Side-chain changes in a minibinder against a lytic transglycosylase domain-containing protein

An arginine flanked by alanines and leucines marks the helical site studied here, on a lytic transglycosylase domain-containing protein from Gammaproteobacteria. The same helix carries lysines, and a neighboring loop supplies another arginine. All structures and binding effects below are computed, and only experiments could confirm them.

Target sequence: MFDVAPYIECINDVHSTTLQSVIRNESGGNPLAINVNIIKGKPRPKYRQPKSRKQAIALAKRYIALGHSVDLGLTQVNSRNLPHYRVSIADMFDPCTNIKVGSTILYEAYQRALKVDSDKQSALLKALSIYNTGNMRYGFKNGYVRKYTHGKRNYHKTSHSINYAQTTIDIGDLYDTP

Starting binder, 70 residues: NAAIDFLMELANDPEFLRDFLEQLGDGDEGFDELERLFDSAKPQLTPEEQRKNREMFRRARRIRERLRRR

In silico complex, binder last:
Amino acid sequence: MFDVAPYIECINDVHSTTLQSVIRNESGGNPLAINVNIIKGKPRPKYRQPKSRKQAIALAKRYIALGHSVDLGLTQVNSRNLPHYRVSIADMFDPCTNIKVGSTILYEAYQRALKVDSDKQSALLKALSIYNTGNMRYGFKNGYVRKYTHGKRNYHKTSHSINYAQTTIDIGDLYDTP
Amino acid sequence: NAAIDFLMELANDPEFLRDFLEQLGDGDEGFDELERLFDSAKPQLTPEEQRKNREMFRRARRIRERLRRR
């Protein structure tokens, strides 16, 4: 499993544990991950998993040229974001650069969520919904947000024996920077 | 604009063309897609760019034949 610890300097304004969860849920820790998004009314694209950075770049460029958006690398940054952050397709397959851009996108989504929800944990979940769908609500409906809260234990008490086989997937708090 | 950039990169960079063809695999569907992309972009290409792309397609067919034998 990919480990963010060597890349802490690449993370922008979010907790490393939050970003680790995003990487797990988005790419399974594969720095060459590509998802080609469907164009409504057109057949689902068929393609082989890239086995090298060069193949990943070629695959991404192919489908962008055909009119698709693609999700790129560890945090699955969508290709439509690349001009705004002034990065290339190739940059998204560099772990540090992908993490920097992905964490920036998530942090900006968190700032947007805070404008309508002052509870930091609730705002984090809305930010994850925005990260996935651009919408504060739809990520709750499509099951994306549940990937971060599923199995969370609520009753760890010292006076009761808790079966650790029920260990929940924890999300870290978003970094509430100054 | 992304389509023109992609076609010209294939036409001008033999290593990129090889990487693309290796990713594409043996099927004809992806190659037919590339030909259709060229056909739709052709009005926006200069005659020189069109010539480079036709040369690229000839080279691509030779490379694919070699890769299929492997």

The binder initially meets this site through its first three helices. Mutations are always in the binder, and each design is made from and compared with the working design, the best so far.

Swapped into the starting binder, E15D, D19F and L24I are predicted to impair binding severely. All lie in helix 2, where Glu15 forms a salt bridge with target Lys54, Asp19 rests against that lysine, and Leu24 grazes target Arg48 and Arg62. Shortening one acid and removing another may suit Lys54 poorly, but the variant cannot be placed reliably on the target.

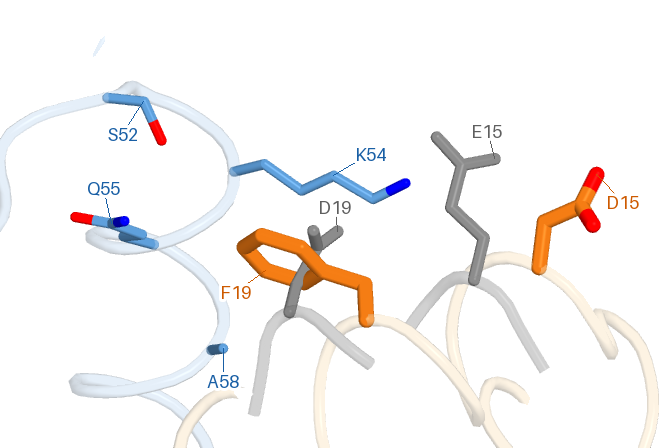
D19F and E15D near target Lys54, Gln55 and Ala58, with old side chains gray, new ones orange and target residues blue. Dashes in these pictures mark polar contacts in a single prediction; the text goes by what most predictions agree on, which may be fewer bonds.

The computed outcome of F6E, E22D and Q23E is a much less stable complex. Phe6, in helix 1, lies against target Lys61, Arg62 and Ala65, while Glu22 and Gln23, in helix 2, hydrogen-bond to target Arg48. No dependable binding mode emerges, suggesting that added negative charge does not compensate for the lost aromatic ring.

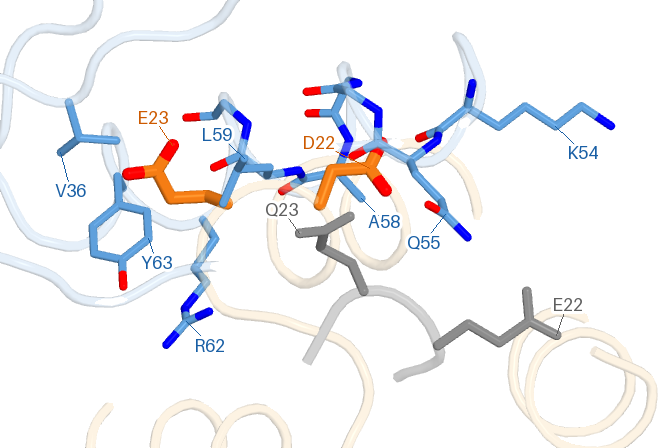
Q23E and E22D laid onto the earlier pose, near target Gln55, Leu59 and Arg62.

It seems from the model that A2F, F16W and D19T are highly unfavorable to binding. Ala2, in helix 1, skims target Ile64 and Ala65, and Phe16, in helix 2, covers target Ala58 and Lys61. Larger rings may crowd these spots, although Asp19 also changes and the new contacts are unresolved.

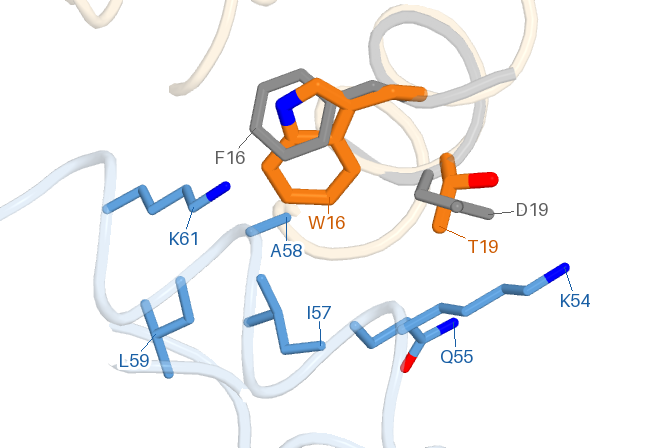
F16W and D19T laid onto the earlier pose, near target Lys54, Ala58 and Lys61.

In a word, the prediction for Q23M, D39N and K42A is neutral. Met23 trades the hydrogen bond to the target Arg48 backbone for contact with target Pro50 and Gln55, still touching Leu59, and binder Asp28 gains a salt bridge with target Arg62. These changes may cancel, since positions 39 and 42, in helix 3, make no lasting contact. The starting binder remains the working design.

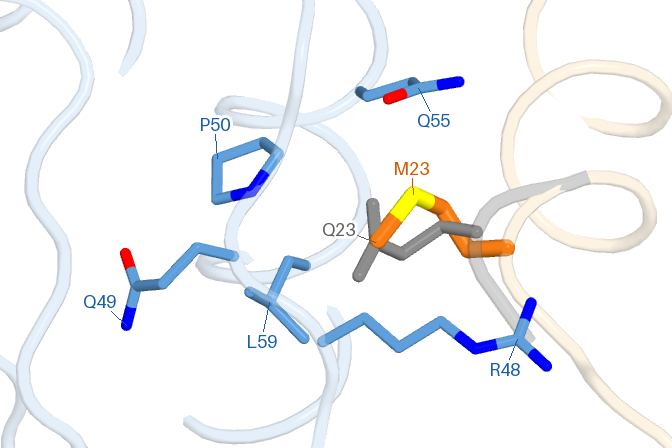
Q23M beside target Arg48, Pro50, Gln55 and Leu59.

Grafting F6R and E22D onto the working design greatly loosens its predicted grip, and its placement becomes uncertain. Arginine would bring positive charge to where Phe6 meets target Lys61 and Arg62. That repulsion is a plausible cause, as Glu22 bonds to target Arg48 through its backbone, which aspartate shares, but neither mutation is tested alone.

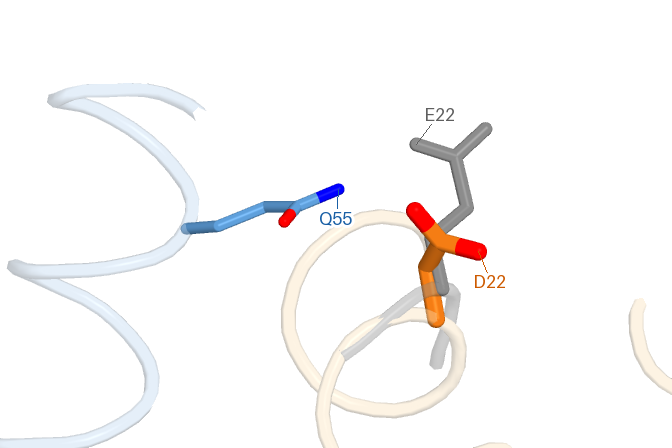
E22D laid onto the earlier pose, near target Gln55.

Introduced together, F6W and L24W sharply impair modelled binding and yield no trustworthy pose. Tryptophan keeps position 6 aromatic but may be too large against target Lys61, Arg62 and Ala65. The added bulk at position 24, near target Arg48 and Arg62, could equally be responsible.

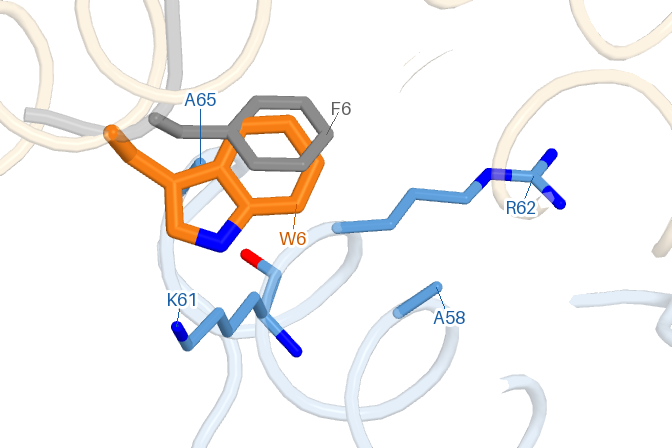
F6W laid onto the earlier pose, against target Ala58, Lys61, Arg62 and Ala65.

The predicted outcome of F20M is a more stable complex. In helix 2, Phe20 contacts target Arg62, whereas Met20 reaches Ala58 as well, perhaps because its flexible chain fits better among these neighbors. Binder Asp19 gains a salt bridge with target Lys54, and Gln23 moves its hydrogen bond from the target Arg48 backbone to Arg62. This becomes the working design.

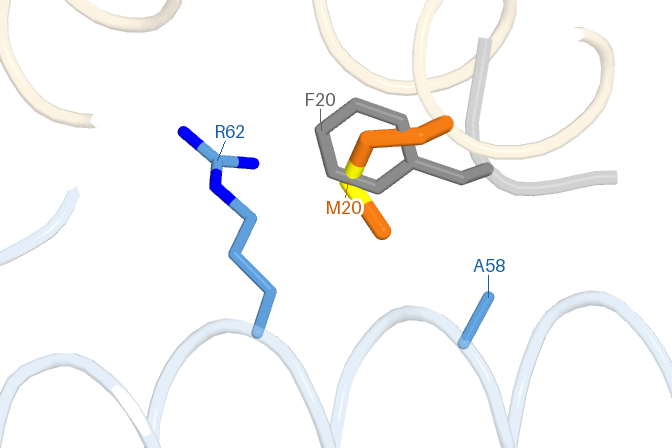
F20M against target Ala58 and Arg62.

M20Y with Q23D appears strongly unfavorable to predicted binding, with no convincing arrangement of the complex. Tyrosine would put a rigid ring and a hydroxyl where Met20 meets target Ala58 and Arg62. Aspartate is shorter than Gln23 and charged, and may sit poorly beside target Leu59.

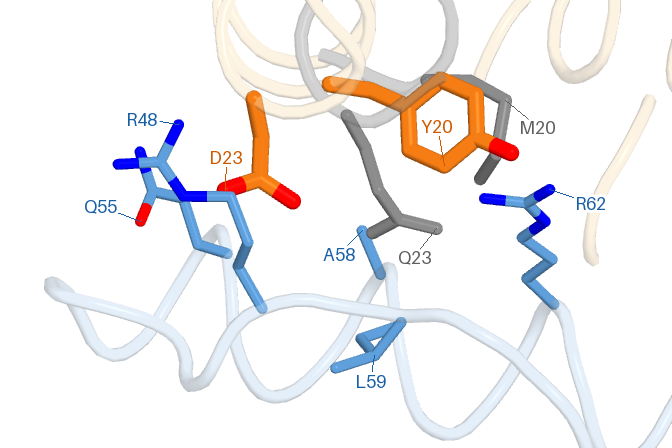
Q23D and M20Y near target Arg48, Ala58, Leu59 and Arg62.

Summed up in a word, the computed result of D19A with R58E is better. Ala19 still touches target Lys54 without the salt bridge, while binder position 58, in helix 4, has no persistent contact before or after. Gln23 recovers its bond to the target Arg48 backbone and Leu34 meets target Arg62, though Met20 eases off Arg62 and Leu37 off target Ala65. A closer fit at position 19 or less positive charge facing a basic site could explain the gain. Both mutations join the working design.

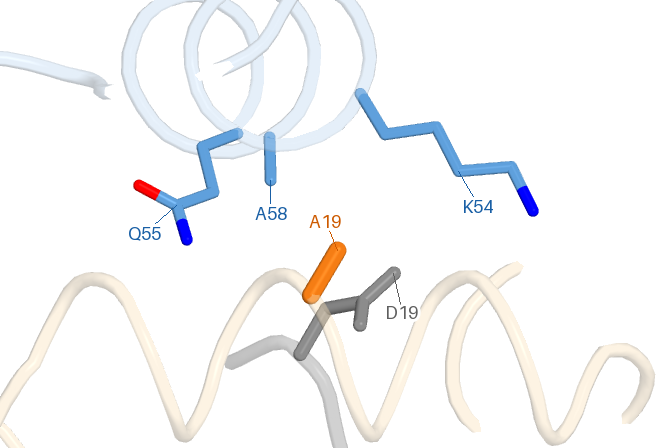
D19A near target Lys54, Gln55 and Ala58.

Grafting on Q23Y loosens the predicted grip considerably. Tyr23 keeps the bond to the target Arg48 backbone, adds one from its own backbone, and extends its contact from target Leu59 to Arg48 and Gln55. Around target Arg62, Met20 regains contact and Glu33 forms a salt bridge, while Leu24 and Leu34 pull away. These contacts do not readily explain so large a loss.

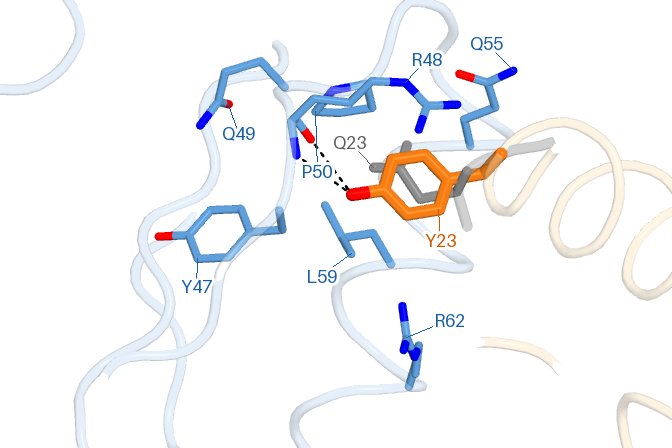
Q23Y among target Arg48, Gln55, Leu59 and Arg62.

Swapped into the working design, Q23Y and G25Q are expected to impair binding greatly, and no reliable pose results. Gly25 lies in a loop and only brushes target Arg48. Glutamine may restrict that turn, but Q23Y alone already carries a large penalty.

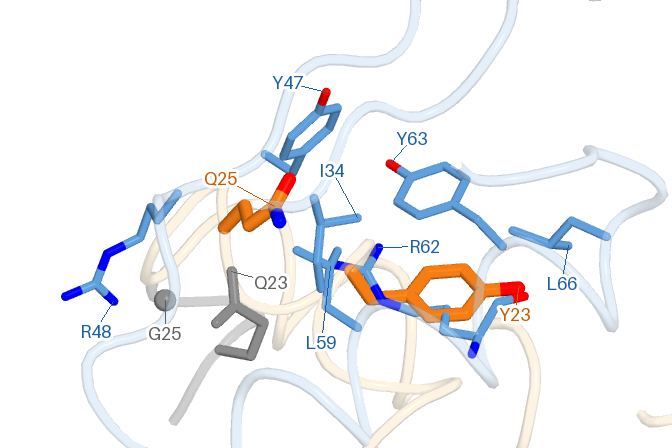
Q23Y and G25Q laid onto the earlier pose, near target Tyr47, Arg48, Leu59 and Arg62.

The modelled outcome of F16V with Q23Y is a heavily destabilized complex of uncertain geometry. Valine removes the ring that covers target Ala58 and Lys61. With methionine at position 20, this smaller residue does not rescue Tyr23.

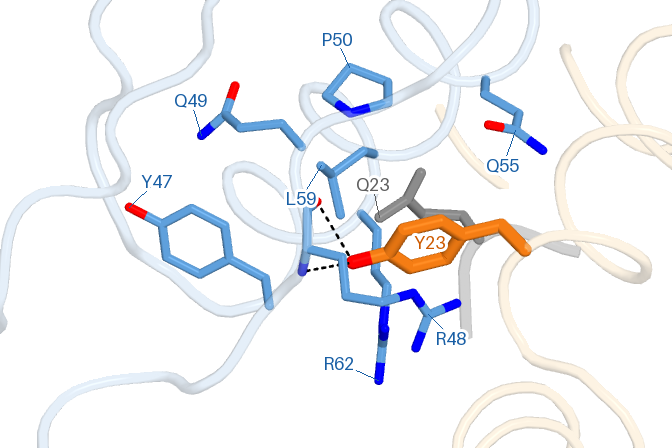
Q23Y near target Arg48, Gln55 and Leu59.

It seems that M20F, placed in the working design, is very unfavorable to computed binding. Met20 now only grazes target Ala58 and Arg62, yet restoring phenylalanine leaves the binder without a credible pose. As in the earlier comparison, methionine is preferred when Phe16 and Gln23 are its neighbors.

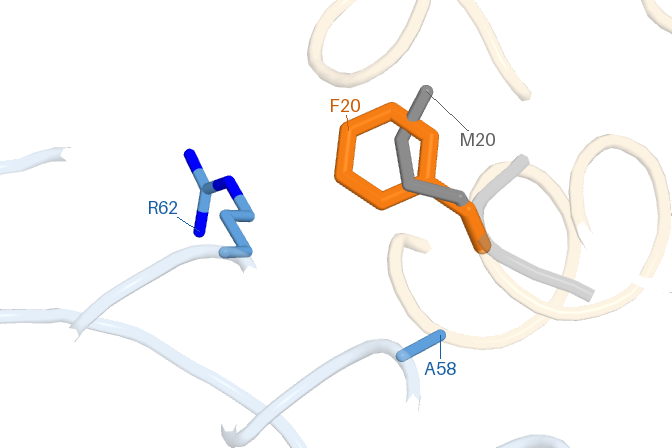
M20F beside target Ala58 and Arg62.

In a word, F16V, M20F and Q23Y together are predicted to be better. Val16 touches target Lys54 in place of Ala58 and Lys61, Phe20 settles against Ala58 and Arg62, and Tyr23 hydrogen-bonds to target Arg48 while lying along it, Gln55 and Leu59. In helix 1, Phe6 reaches target Ala58 and Asp5 forms a salt bridge with Lys61. Binder Leu24 and Leu34 leave target Arg62, and Leu37 leaves Leu66.

Since M20F, Q23Y and the F16V/Q23Y pair each fare badly, the benefit depends on the combination. Possibly valine frees room over target Ala58 for Phe6 and Phe20, in an arrangement that also suits Tyr23. All three mutations enter the working design.

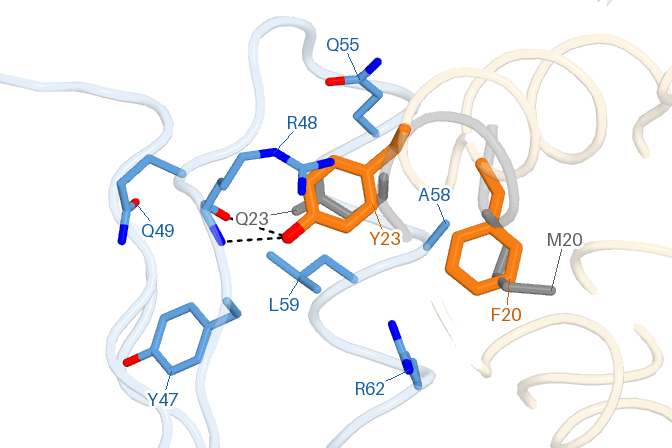
Q23Y and M20F against target Arg48, Gln55, Ala58, Leu59 and Arg62.

Grafting on A2F and D5S markedly loosens the modelled grip. Phe2 touches target Ile64 just as Ala2 does, gaining no new partner, while Ser5 replaces the salt bridge and close contact with target Lys61 by a hydrogen bond. The lost charge pair is a likely contributor, though the ring may also be costly.

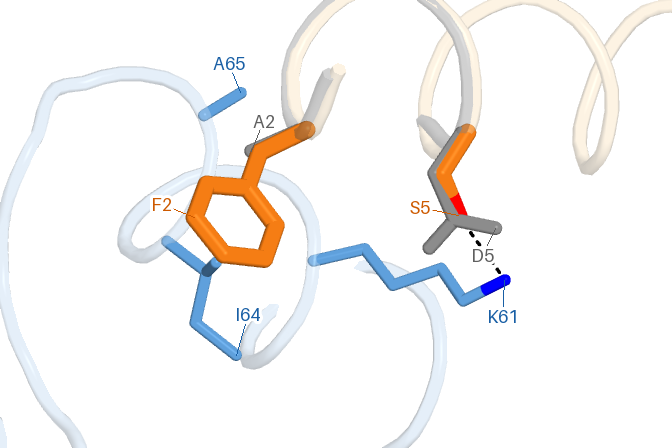
A2F and D5S near target Lys61, Ile64 and Ala65.

Swapped into the working design, E29T is predicted to impair binding substantially. Glu29, in helix 3, has only marginal contact with target Arg62, and Thr29 makes no consistent contact. So small a change hardly explains the result; weaker long-range attraction or lower helix stability may be involved.

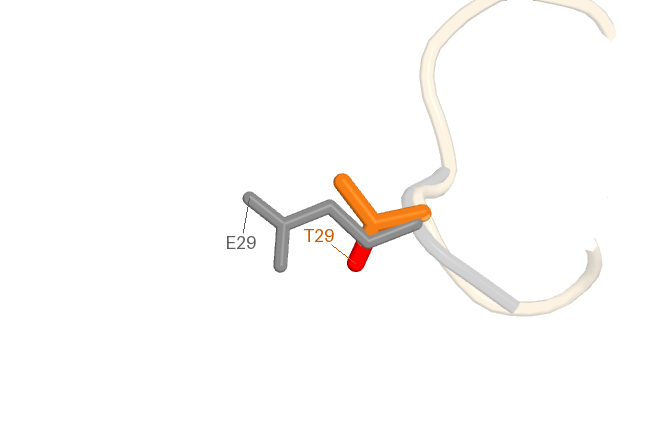
E29T, with no target residue close enough to be drawn.

The computed outcome of R18E, A19E and Y23Q is a far less stable complex that cannot be positioned reliably. Arg18 has no sustained target contact, but Ala19 sits against target Lys54 and Gln55, where glutamate may be too large. Glutamine also removes the Tyr23 ring from target Arg48, Gln55 and Leu59. The working design is kept.

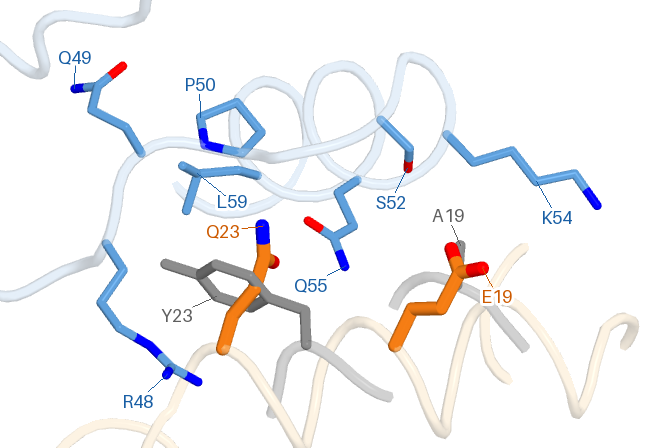
Y23Q and A19E near target Arg48, Lys54, Gln55 and Leu59.

The best design overall carries F16V, D19A, Q23Y and R58E, with position 20 back at phenylalanine. Its interface is modelled with confidence, and it is predicted to bind far better than the starting binder.

Final binder: NAAIDFLMELANDPEVLRAFLEYLGDGDEGFDELERLFDSAKPQLTPEEQRKNREMFERARRIRERLRRR

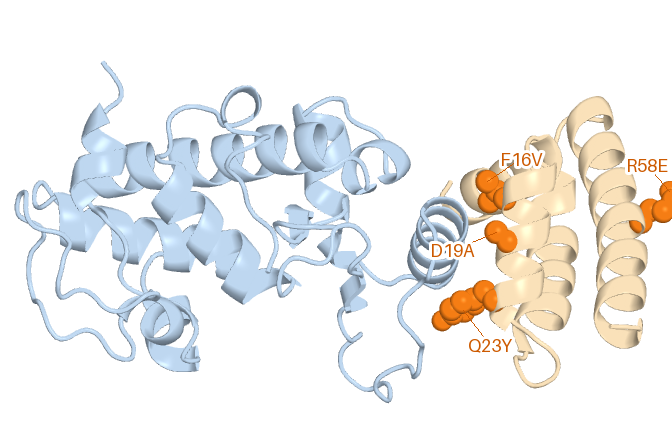
The final complex, with the target pale blue, the binder pale orange and side chains that differ from the start as orange spheres.

For this target, the predictions favor a hydrophobic center edged with acids. Binder Phe6 and Phe20 cover target Ala58 and the long side chain of Arg62, with Phe6 extending to Lys61 and Ala65. Small residues, Val16 and Ala19, lie against target Lys54, and Ala2 suffices at target Ile64. Tyr23 joins the target's Arg48 loop to Gln55 and Leu59, but is favored only alongside Val16 and Phe20, so these positions are best chosen together. At the rim, binder Asp5 and Glu9 pair with target Lys61, Glu15 with Lys54, and Asp28 and Glu33 with Arg62; Glu29 is also worth keeping.

The predictions disfavor designs that replace Phe6, add bulk at positions 2, 16, 19 or 24, put an acid at position 23, or shorten the acids at positions 5 and 15, although these warnings come from mutations tested in groups.